# Side-chain substitutions in a minibinder against a RelE/ParE family toxin

A binder at this site had to cover nonpolar side chains while accommodating the charges around them. The surface, on a type II toxin-antitoxin system RelE/ParE family toxin from Sporolactobacillus, was mostly helical and mixed isoleucine, leucine and threonine with lysine, arginine and glutamate. All structures and binding outcomes described here were predicted computationally, not measured.

Target sequence: MIISISPMAQVDLKEIKKYIESELENSEAAINTITKITKSIHRLSEFPDSGALLSSKASIQIDCRFLIVGSYFVFYRHERDHIYVLRVLYGRRDYMKILFGDSHNNS

Starting binder sequence: SLKDEITAIAEKAAKKKDAALFKKEADKLAKKFNLRLVFARFEKDDEDEDDKLFIAIFEDKNGEEIMFFNYFIKGGKTVIVIGDNQ

In silico complex, binder last:
Amino acid sequence: MIISISPMAQVDLKEIKKYIESELENSEAAINTITKITKSIHRLSEFPDSGALLSSKASIQIDCRFLIVGSYFVFYRHERDHIYVLRVLYGRRDYMKILFGDSHNNS
Amino acid sequence: SLKDEITAIAEKAAKKKDAALFKKEADKLAKKFNLRLVFARFEKDDEDEDDKLFIAIFEDKNGEEIMFFNYFIKGGKTVIVIGDNQ
Repeated sequence: MIISISPMAQVDLKEIKKYIESELENSEAAINTITKITKSIHRLSEFPDSGALLSSKASIQIDCRFLIVGSYFVFYRHERDHIYVLRVLYGRRDYMKILFGDSHNNS
Repeated sequence: SLKDEITAIAEKAAKKKDAALFKKEADKLAKKFNLRLVFARFEKDDEDEDDKLFIAIFEDKNGEEIMFFNYFIKGGKTVIVIGDNQ
């Protein structure tokens, strides 16, 4: 199983780490949060379909899945022997707009 | 590359079950690449062997994070890297 972290997810993770370091003034707390996320991504190597399917009327991302890790959502796809981590986003923000733009009705 | 060399160091340290070896060799590698090793730890997490990993964080001389390296010991082949994709 090959795990790839997209350029956008790379930026997401770096921004999360910087935010937590700034808010808590504690680099170790930020490291621990990122590590919880990377551990959950690692488990996809054995359980690639363990994430919940993202319900959508959009045809282009029907195979998108997510994990919940604390307050963060990890969005990914599983194709054959490959895991593609797409985004790592805080909470239940309007992730449909973030992932797919305004062309999708999240009803 | 930094990724390939730190991966080899982690694999060696995992086989020997030697966290001190990992830190020592990662520090030497940081100097070779003109970087700072700002964090190195064996994360012996808790309840699941899948969660055991070596962590290393490298910064450049300006304090910018170049790589956040994770080597997961179970399976021994799972590497998750944030930063340097080369």

The 86-residue binder met the target mainly through its strands. Each round modified the best design so far, initially the starting binder, and was compared with it.

## Round 1: Glu65 to Lys, Ile80 to Leu

Binder Glu65 formed a salt bridge with target Lys17, and Ile80 lay against target Thr38, Ile41 and His42. With both substitutions in place, predicted binding was far worse. No reliable arrangement of the complex emerged. Charge reversal beside Lys17 was a plausible cause, although leucine's different branching may have contributed.

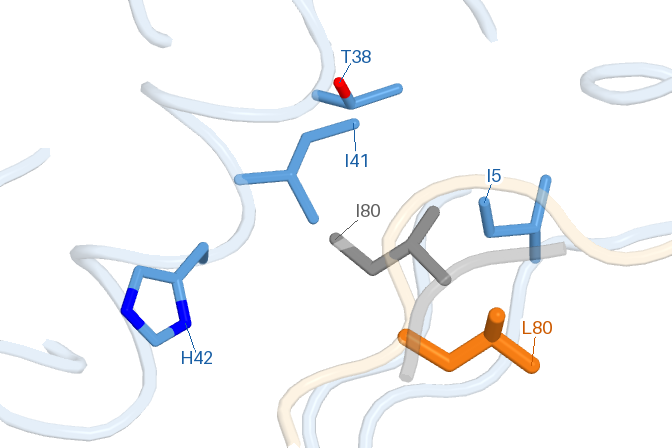
Ile80 to Leu, overlaid on the earlier pose near target Thr38, Ile41 and His42, with the old side chain gray, the new one orange and target residues blue. Here and below, any dashes link polar atoms that lie close in one sampled model; the text follows the consensus of the predictions, so the two can differ.

## Round 2: Asp51 to Glu, Gly76 to Lys

Binder Asp51 touched target Lys39 and paired with Arg43, while Gly76 had no steady partner. Introduced together, the substitutions were neutral for predicted binding and were not kept. Glu51 retained the salt bridge and hydrogen-bonded to target His42, while Lys76 remained unengaged. Conserving the charge apparently conserved the loop's role.

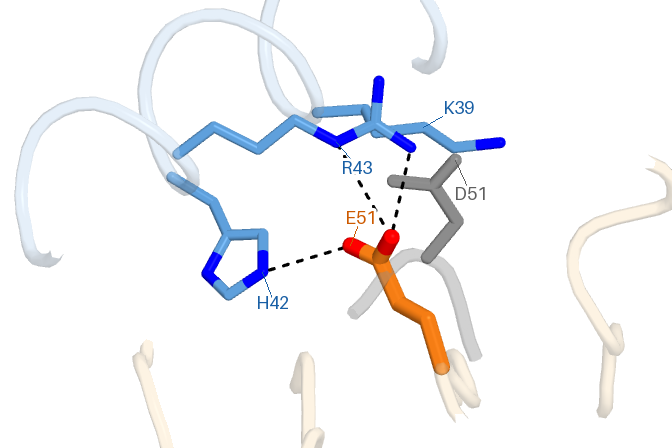
Asp51 to Glu, with target Lys39, His42 and Arg43.

## Round 3: Asp50 to Gly, Val81 to Leu, Ile82 to His

Binder Asp50 sat near the like-charged target Glu46, the Val81 backbone hydrogen-bonded to target Gln10, and Ile82 contacted target Leu13 and Lys14. The changes sharply decreased predicted affinity. The binder could not be placed with confidence. A polar ring may have fitted poorly against Leu13, but its effect was not isolated.

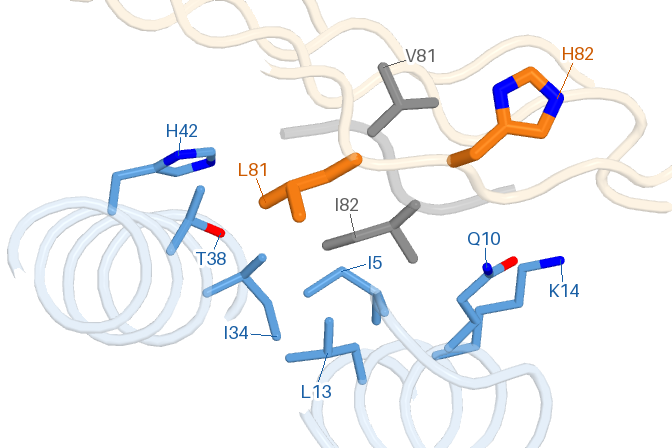
Ile82 to His and Val81 to Leu, near target Gln10, Leu13 and Lys14.

## Round 4: Tyr71 to Trp, Ile73 to Gly, Gly76 to Lys

None of these binder residues had a steady target contact. When the binder took on all three substitutions, predicted binding improved, and this became the best design so far.

The pose shifted. Trp71 lay against target Thr38, Lys39 and His42 and hydrogen-bonded to Thr38, Gly73 grazed His42, and Lys76 met target Ser45. Binder Met67 now reached target Lys17, and Phe69 reached target Ile34 and Thr35, while binder Glu43 lost its salt bridge to Lys39. The broad indole, with its hydrogen-bond donor, probably suited this partly polar helix face, and glycine may have made room. Lys76 had brought no gain in round 2, but credit belonged to the combination.

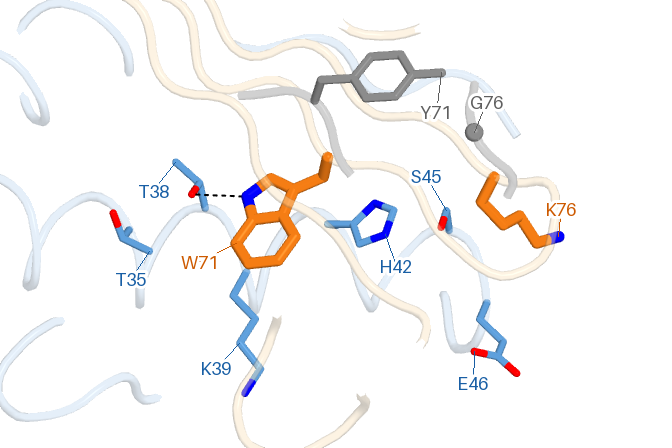
Tyr71 to Trp and Gly76 to Lys, with target Thr38, Lys39, His42 and Ser45.

## Round 5: Arg41 to Ala, Glu64 to Tyr, Ile82 to Gln

Binder Arg41 and Glu64 formed salt bridges with target Glu28 and Lys14, respectively, and Ile82 covered target Leu13 and Lys14. The mutant was expected to bind about as well as the best design so far and was set aside. Ala41 lost contact, Tyr64 only brushed Lys14, and Gln82 lightly touched target Gln10, Leu13 and Lys14. Both salt bridges thus seemed dispensable, and position 82 tolerated a flexible polar residue.

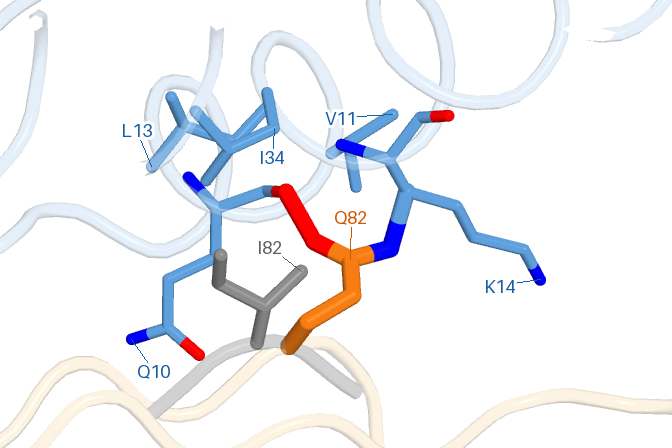
Ile82 to Gln, with target Gln10, Leu13 and Lys14.

## Round 6: Glu65 to Trp, Gly73 to Gln

Binder Glu65 paired with target Lys17 near the like-charged Glu21, and Gly73 grazed target His42. With these substitutions, the modelled target was engaged far less well. Trp65 rested against target Lys17 and Ile31, and Gln73 hydrogen-bonded to target Glu46. These contacts evidently did not compensate, perhaps because the salt bridge was gone or position 73 needed to stay small.

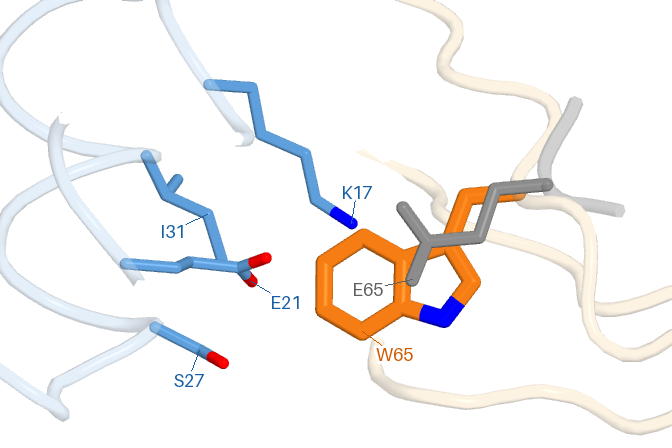
Glu65 to Trp, with target Lys17, Glu21 and Ile31.

## Round 7: Phe39 to His, Leu53 to Met, Lys76 to Arg

Binder Phe39, Leu53 and Lys76 contacted target Ile31, Thr35 and Ser45, respectively. The set was neutral for computed binding and was not retained. Each replacement kept the same partner, probably because ring shape, nonpolar character and positive charge were respectively preserved.

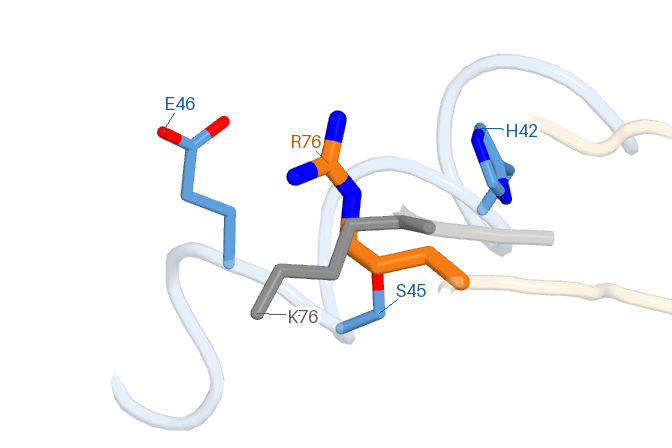
Lys76 to Arg, with target His42, Ser45 and Glu46.

## Round 8: Asp48 to Trp, Ile55 to Asn

Binder Asp48 had no steady partner, and Ile55 lightly touched target Ile31 and Thr35. The changes greatly decreased predicted affinity. Trp48 met target Arg43 and Asn55 brushed Thr35, but the pose shifted. Binder Met67 and Phe69 lost their contacts with target Lys17 and Ile34, and binder Phe68 returned to target Lys17 and Ile31, as at the start. Either substitution may have disturbed the fit gained in round 4.

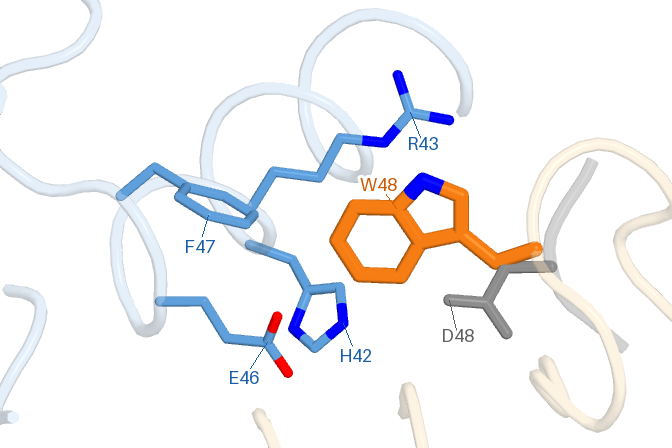
Asp48 to Trp, with target His42, Arg43, Glu46 and Phe47.

## Round 9: Glu47 to Asn, Asp51 to Ile

Binder Glu47 made no steady contact, while Asp51 paired with target Arg43. Taking on both substitutions left predicted binding essentially unchanged, and neither was kept. Neither new residue engaged the target. The lost salt bridge was apparently worth little, as is common on flexible loops.

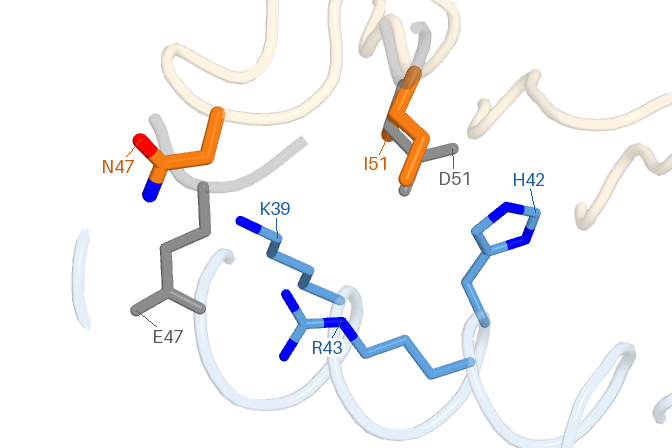
Asp51 to Ile and Glu47 to Asn, near target Lys39, His42 and Arg43.

## Round 10: Phe72 to Tyr, Ile80 to Met

Binder Phe72 grazed target His42, and Ile80 contacted target Ile5, Thr38 and Ile41. The mutant was predicted to bind much like the best design so far, which stayed in place. Tyr72 had no steady contact, while Met80 kept isoleucine's partners and added His42. A flexible nonpolar chain seemed to fill this patch equally well.

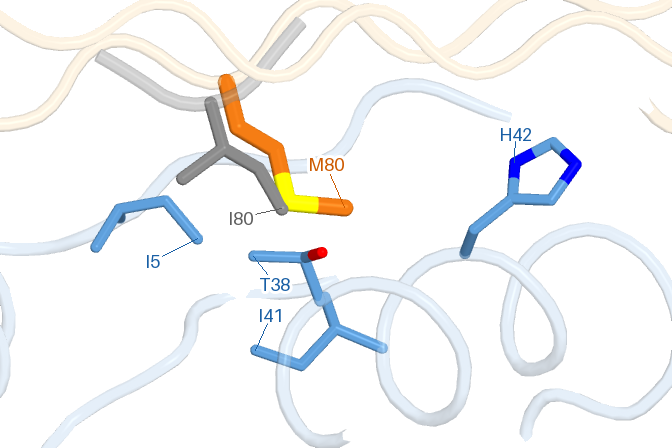
Ile80 to Met, with target Ile5, Thr38, Ile41 and His42.

## Round 11: Asp51 to Ser, Lys76 to Trp

Binder Asp51 paired with target Arg43, and Lys76 touched target Ser45. With both replaced, the modelled target was engaged about as well, and the variant was dropped. Ser51 lost contact, but binder Asp45 took up Arg43. Trp76 lay against target His42, which lost its hydrogen bond to binder Thr78. These exchanges may have cancelled out.

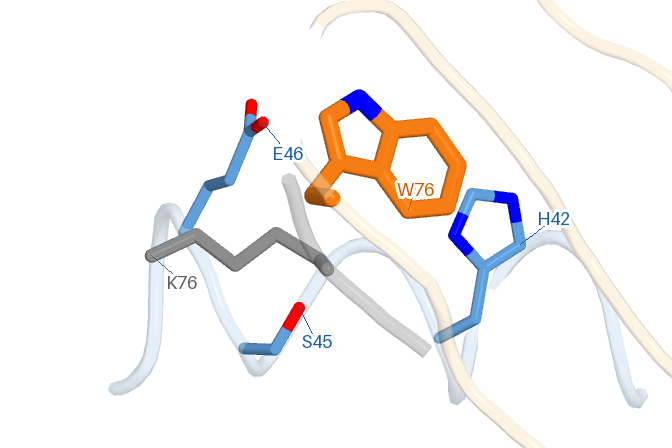
Lys76 to Trp, with target His42, Ser45 and Glu46.

## Round 12: Asp45 to Arg, Ile80 to Glu, Ile82 to Gly

Binder Asp45 brushed target Lys39, Ile80 covered target Ile5, Thr38 and Ile41, and Ile82 met target Leu13 and Lys14. Together, the substitutions were a major setback for predicted binding. No dependable binding geometry was found. Each was a plausible cause: arginine put like charge near Lys39, glutamate put charge on a largely nonpolar patch, and glycine removed the side chain covering Leu13.

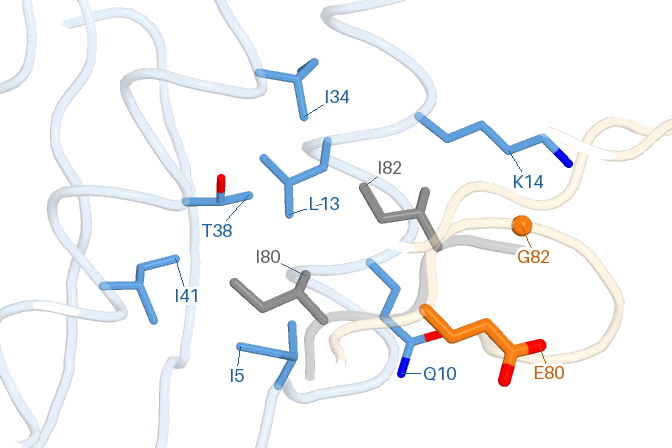
Ile82 to Gly and Ile80 to Glu, overlaid on the earlier pose near target Ile5, Leu13, Thr38 and Ile41.

## Round 13: Leu53 to Val, Lys74 to Asn

Binder Leu53 contacted target Thr35, and Lys74 sat close to the like-charged target Arg43. The changes increased predicted affinity, and both were carried forward. Asn74 hydrogen-bonded to target Glu46. The shorter Val53 only brushed Thr35, against which binder Ile55 now settled. Exchanging repulsion for a neutral polar contact was a likely benefit, although the substitutions were not tested separately.

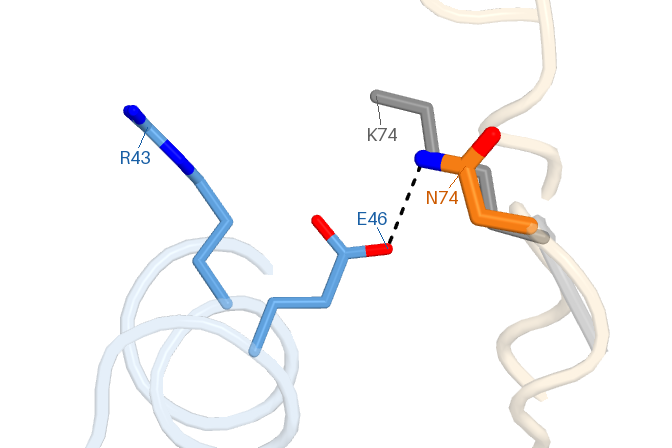
Lys74 to Asn, with target Arg43 and Glu46.

## Round 14: Glu65 to Val, Phe72 to Trp, Ile82 to Met

Binder Glu65 paired with target Lys17 and made a backbone hydrogen bond to Lys14. Phe72 grazed target His42, and Ile82 contacted target Gln10, Leu13 and Lys14. Taking on these substitutions brought a large loss of predicted binding. Val65 kept only the backbone bond, Trp72 still grazed His42, Met82 lay against target Leu13 and Ile34, and binder Asn74 lost its hydrogen bond. As in rounds 1 and 6, removal of Glu65 was a suspected but unconfirmed cause.

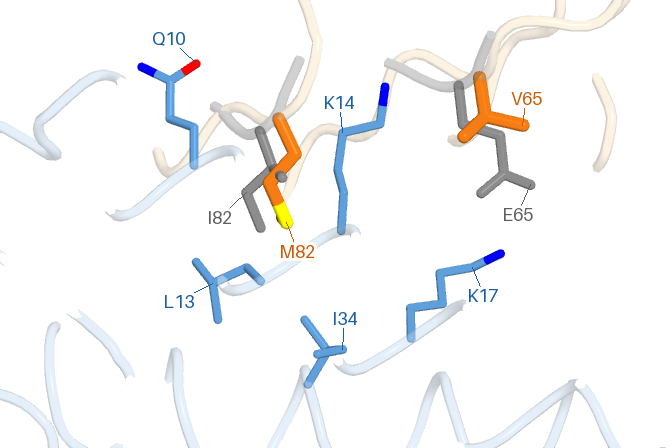
Ile82 to Met and Glu65 to Val, with target Leu13, Lys14, Lys17 and Ile34.

## Round 15: Val38 to Thr, Lys77 to Asn

Neither binder residue steadily contacted the target. The mutant was expected to bind far less avidly than the best design so far. The new residues also made no steady contact, yet the pose shifted as in round 8, with binder Phe68 engaging in place of Met67 and Phe69. Contacts at the substituted positions did not explain this shift.

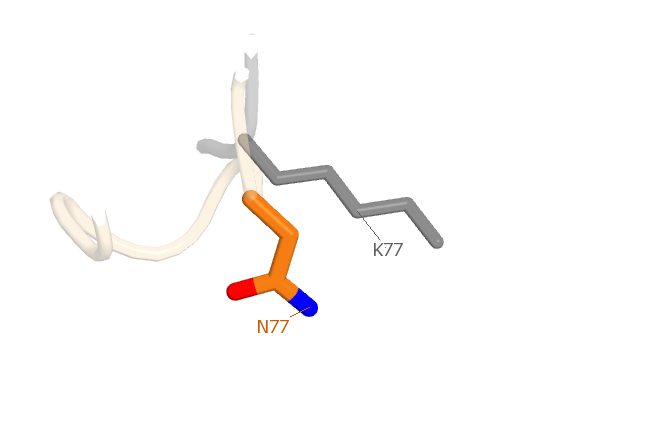
Lys77 to Asn, with no target residue close enough to be drawn.

## Round 16: Phe39 to Tyr, Lys76 to Glu, Thr78 to Ile

Binder Phe39 contacted target Ile31, Lys76 brushed target His42 and Ser45, and Thr78 touched target Ile3 and hydrogen-bonded to His42. With these substitutions, predicted engagement was about the same, and none was kept. Tyr39 retained Ile31 and hydrogen-bonded to target Glu28, Glu76 grazed Ser45, and Ile78 lay against Ile3 and Ser45. The hydrogen bond gained may have offset the one lost.

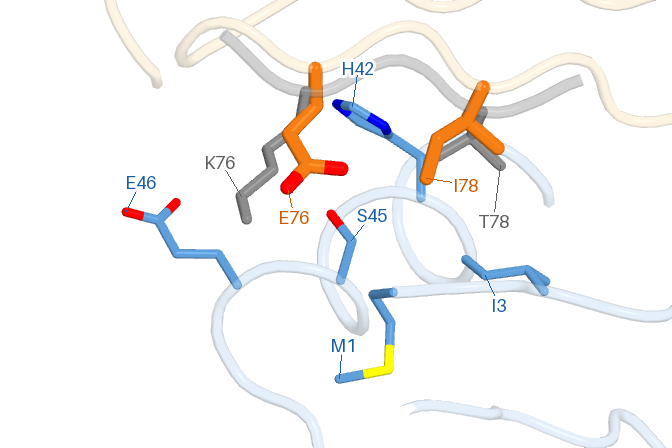
Thr78 to Ile and Lys76 to Glu, with target Ile3, His42 and Ser45.

## Round 17: Asp45 to Pro, Phe72 to Ile

Binder Asp45 formed a salt bridge with target Lys39, and Phe72 grazed target His42. The pair was neutral for predicted binding and was not retained. Pro45 brushed Lys39, Ile72 had no steady contact, and binder Ile55 and Asn74 lost their contacts with target Thr35 and Glu46. Binder Glu49 paired with target Lys39 and Arg43, perhaps compensating.

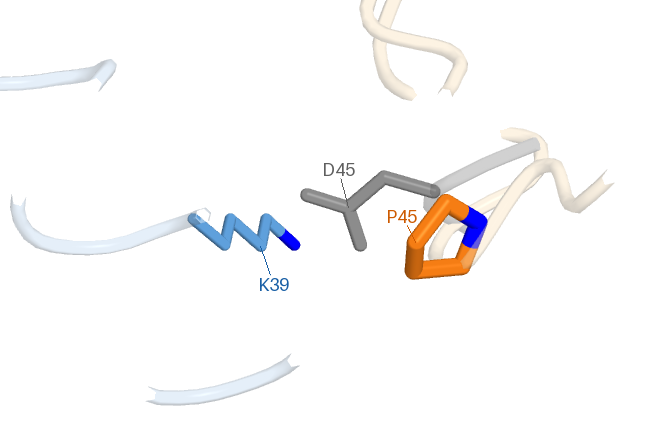
Asp45 to Pro, with target Lys39.

## The final design

The best design overall came from round 13 and carried Leu53 to Val, Tyr71 to Trp, Ile73 to Gly, Lys74 to Asn and Gly76 to Lys. It was predicted to bind far better than the starting binder, with a confidently modelled interface.

Final binder sequence: SLKDEITAIAEKAAKKKDAALFKKEADKLAKKFNLRLVFARFEKDDEDEDDKVFIAIFEDKNGEEIMFFNWFGNGKKTVIVIGDNQ

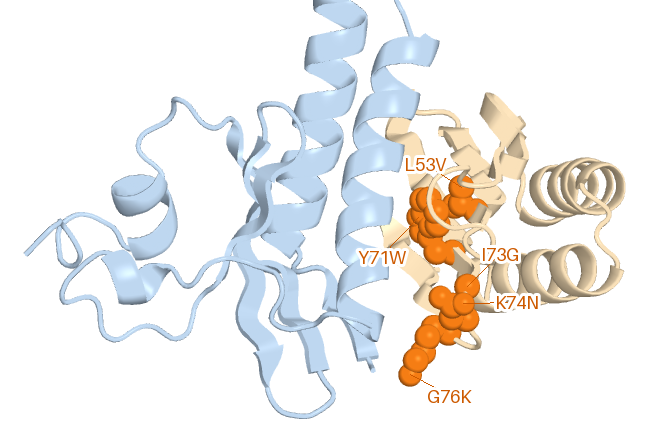
The final complex, with the target pale blue, the binder pale orange and side chains differing from the start as orange spheres.

## What the predictions favored

The predictions favored large aromatic residues along the target helix from Ile34 to His42, supplied by binder Phe69 and Trp71, with glycine nearby at 73. Binder Phe39, Ile55 and Ile57 covered target Ile31 and Thr35, and Met67 lay against target Lys17. Position 80 suited isoleucine or methionine against target Ile5, Thr38 and Ile41. Position 82 accepted isoleucine or glutamine beside target Leu13, whereas variants carrying histidine, glycine or methionine there fared poorly.

Among polar positions, the predictions favored an acid at binder 65 facing target Lys17 and a neutral hydrogen-bonding residue at 74 near target Arg43 and Glu46. Binder positions 51 and 76 were permissive.

Changes to avoid included removing Glu65, placing charge at 80, putting positive residues near target Lys39 or Arg43, and making substitutions that dislodged binder Met67 and Phe69. Because every round combined substitutions, these single-position preferences remained inferences.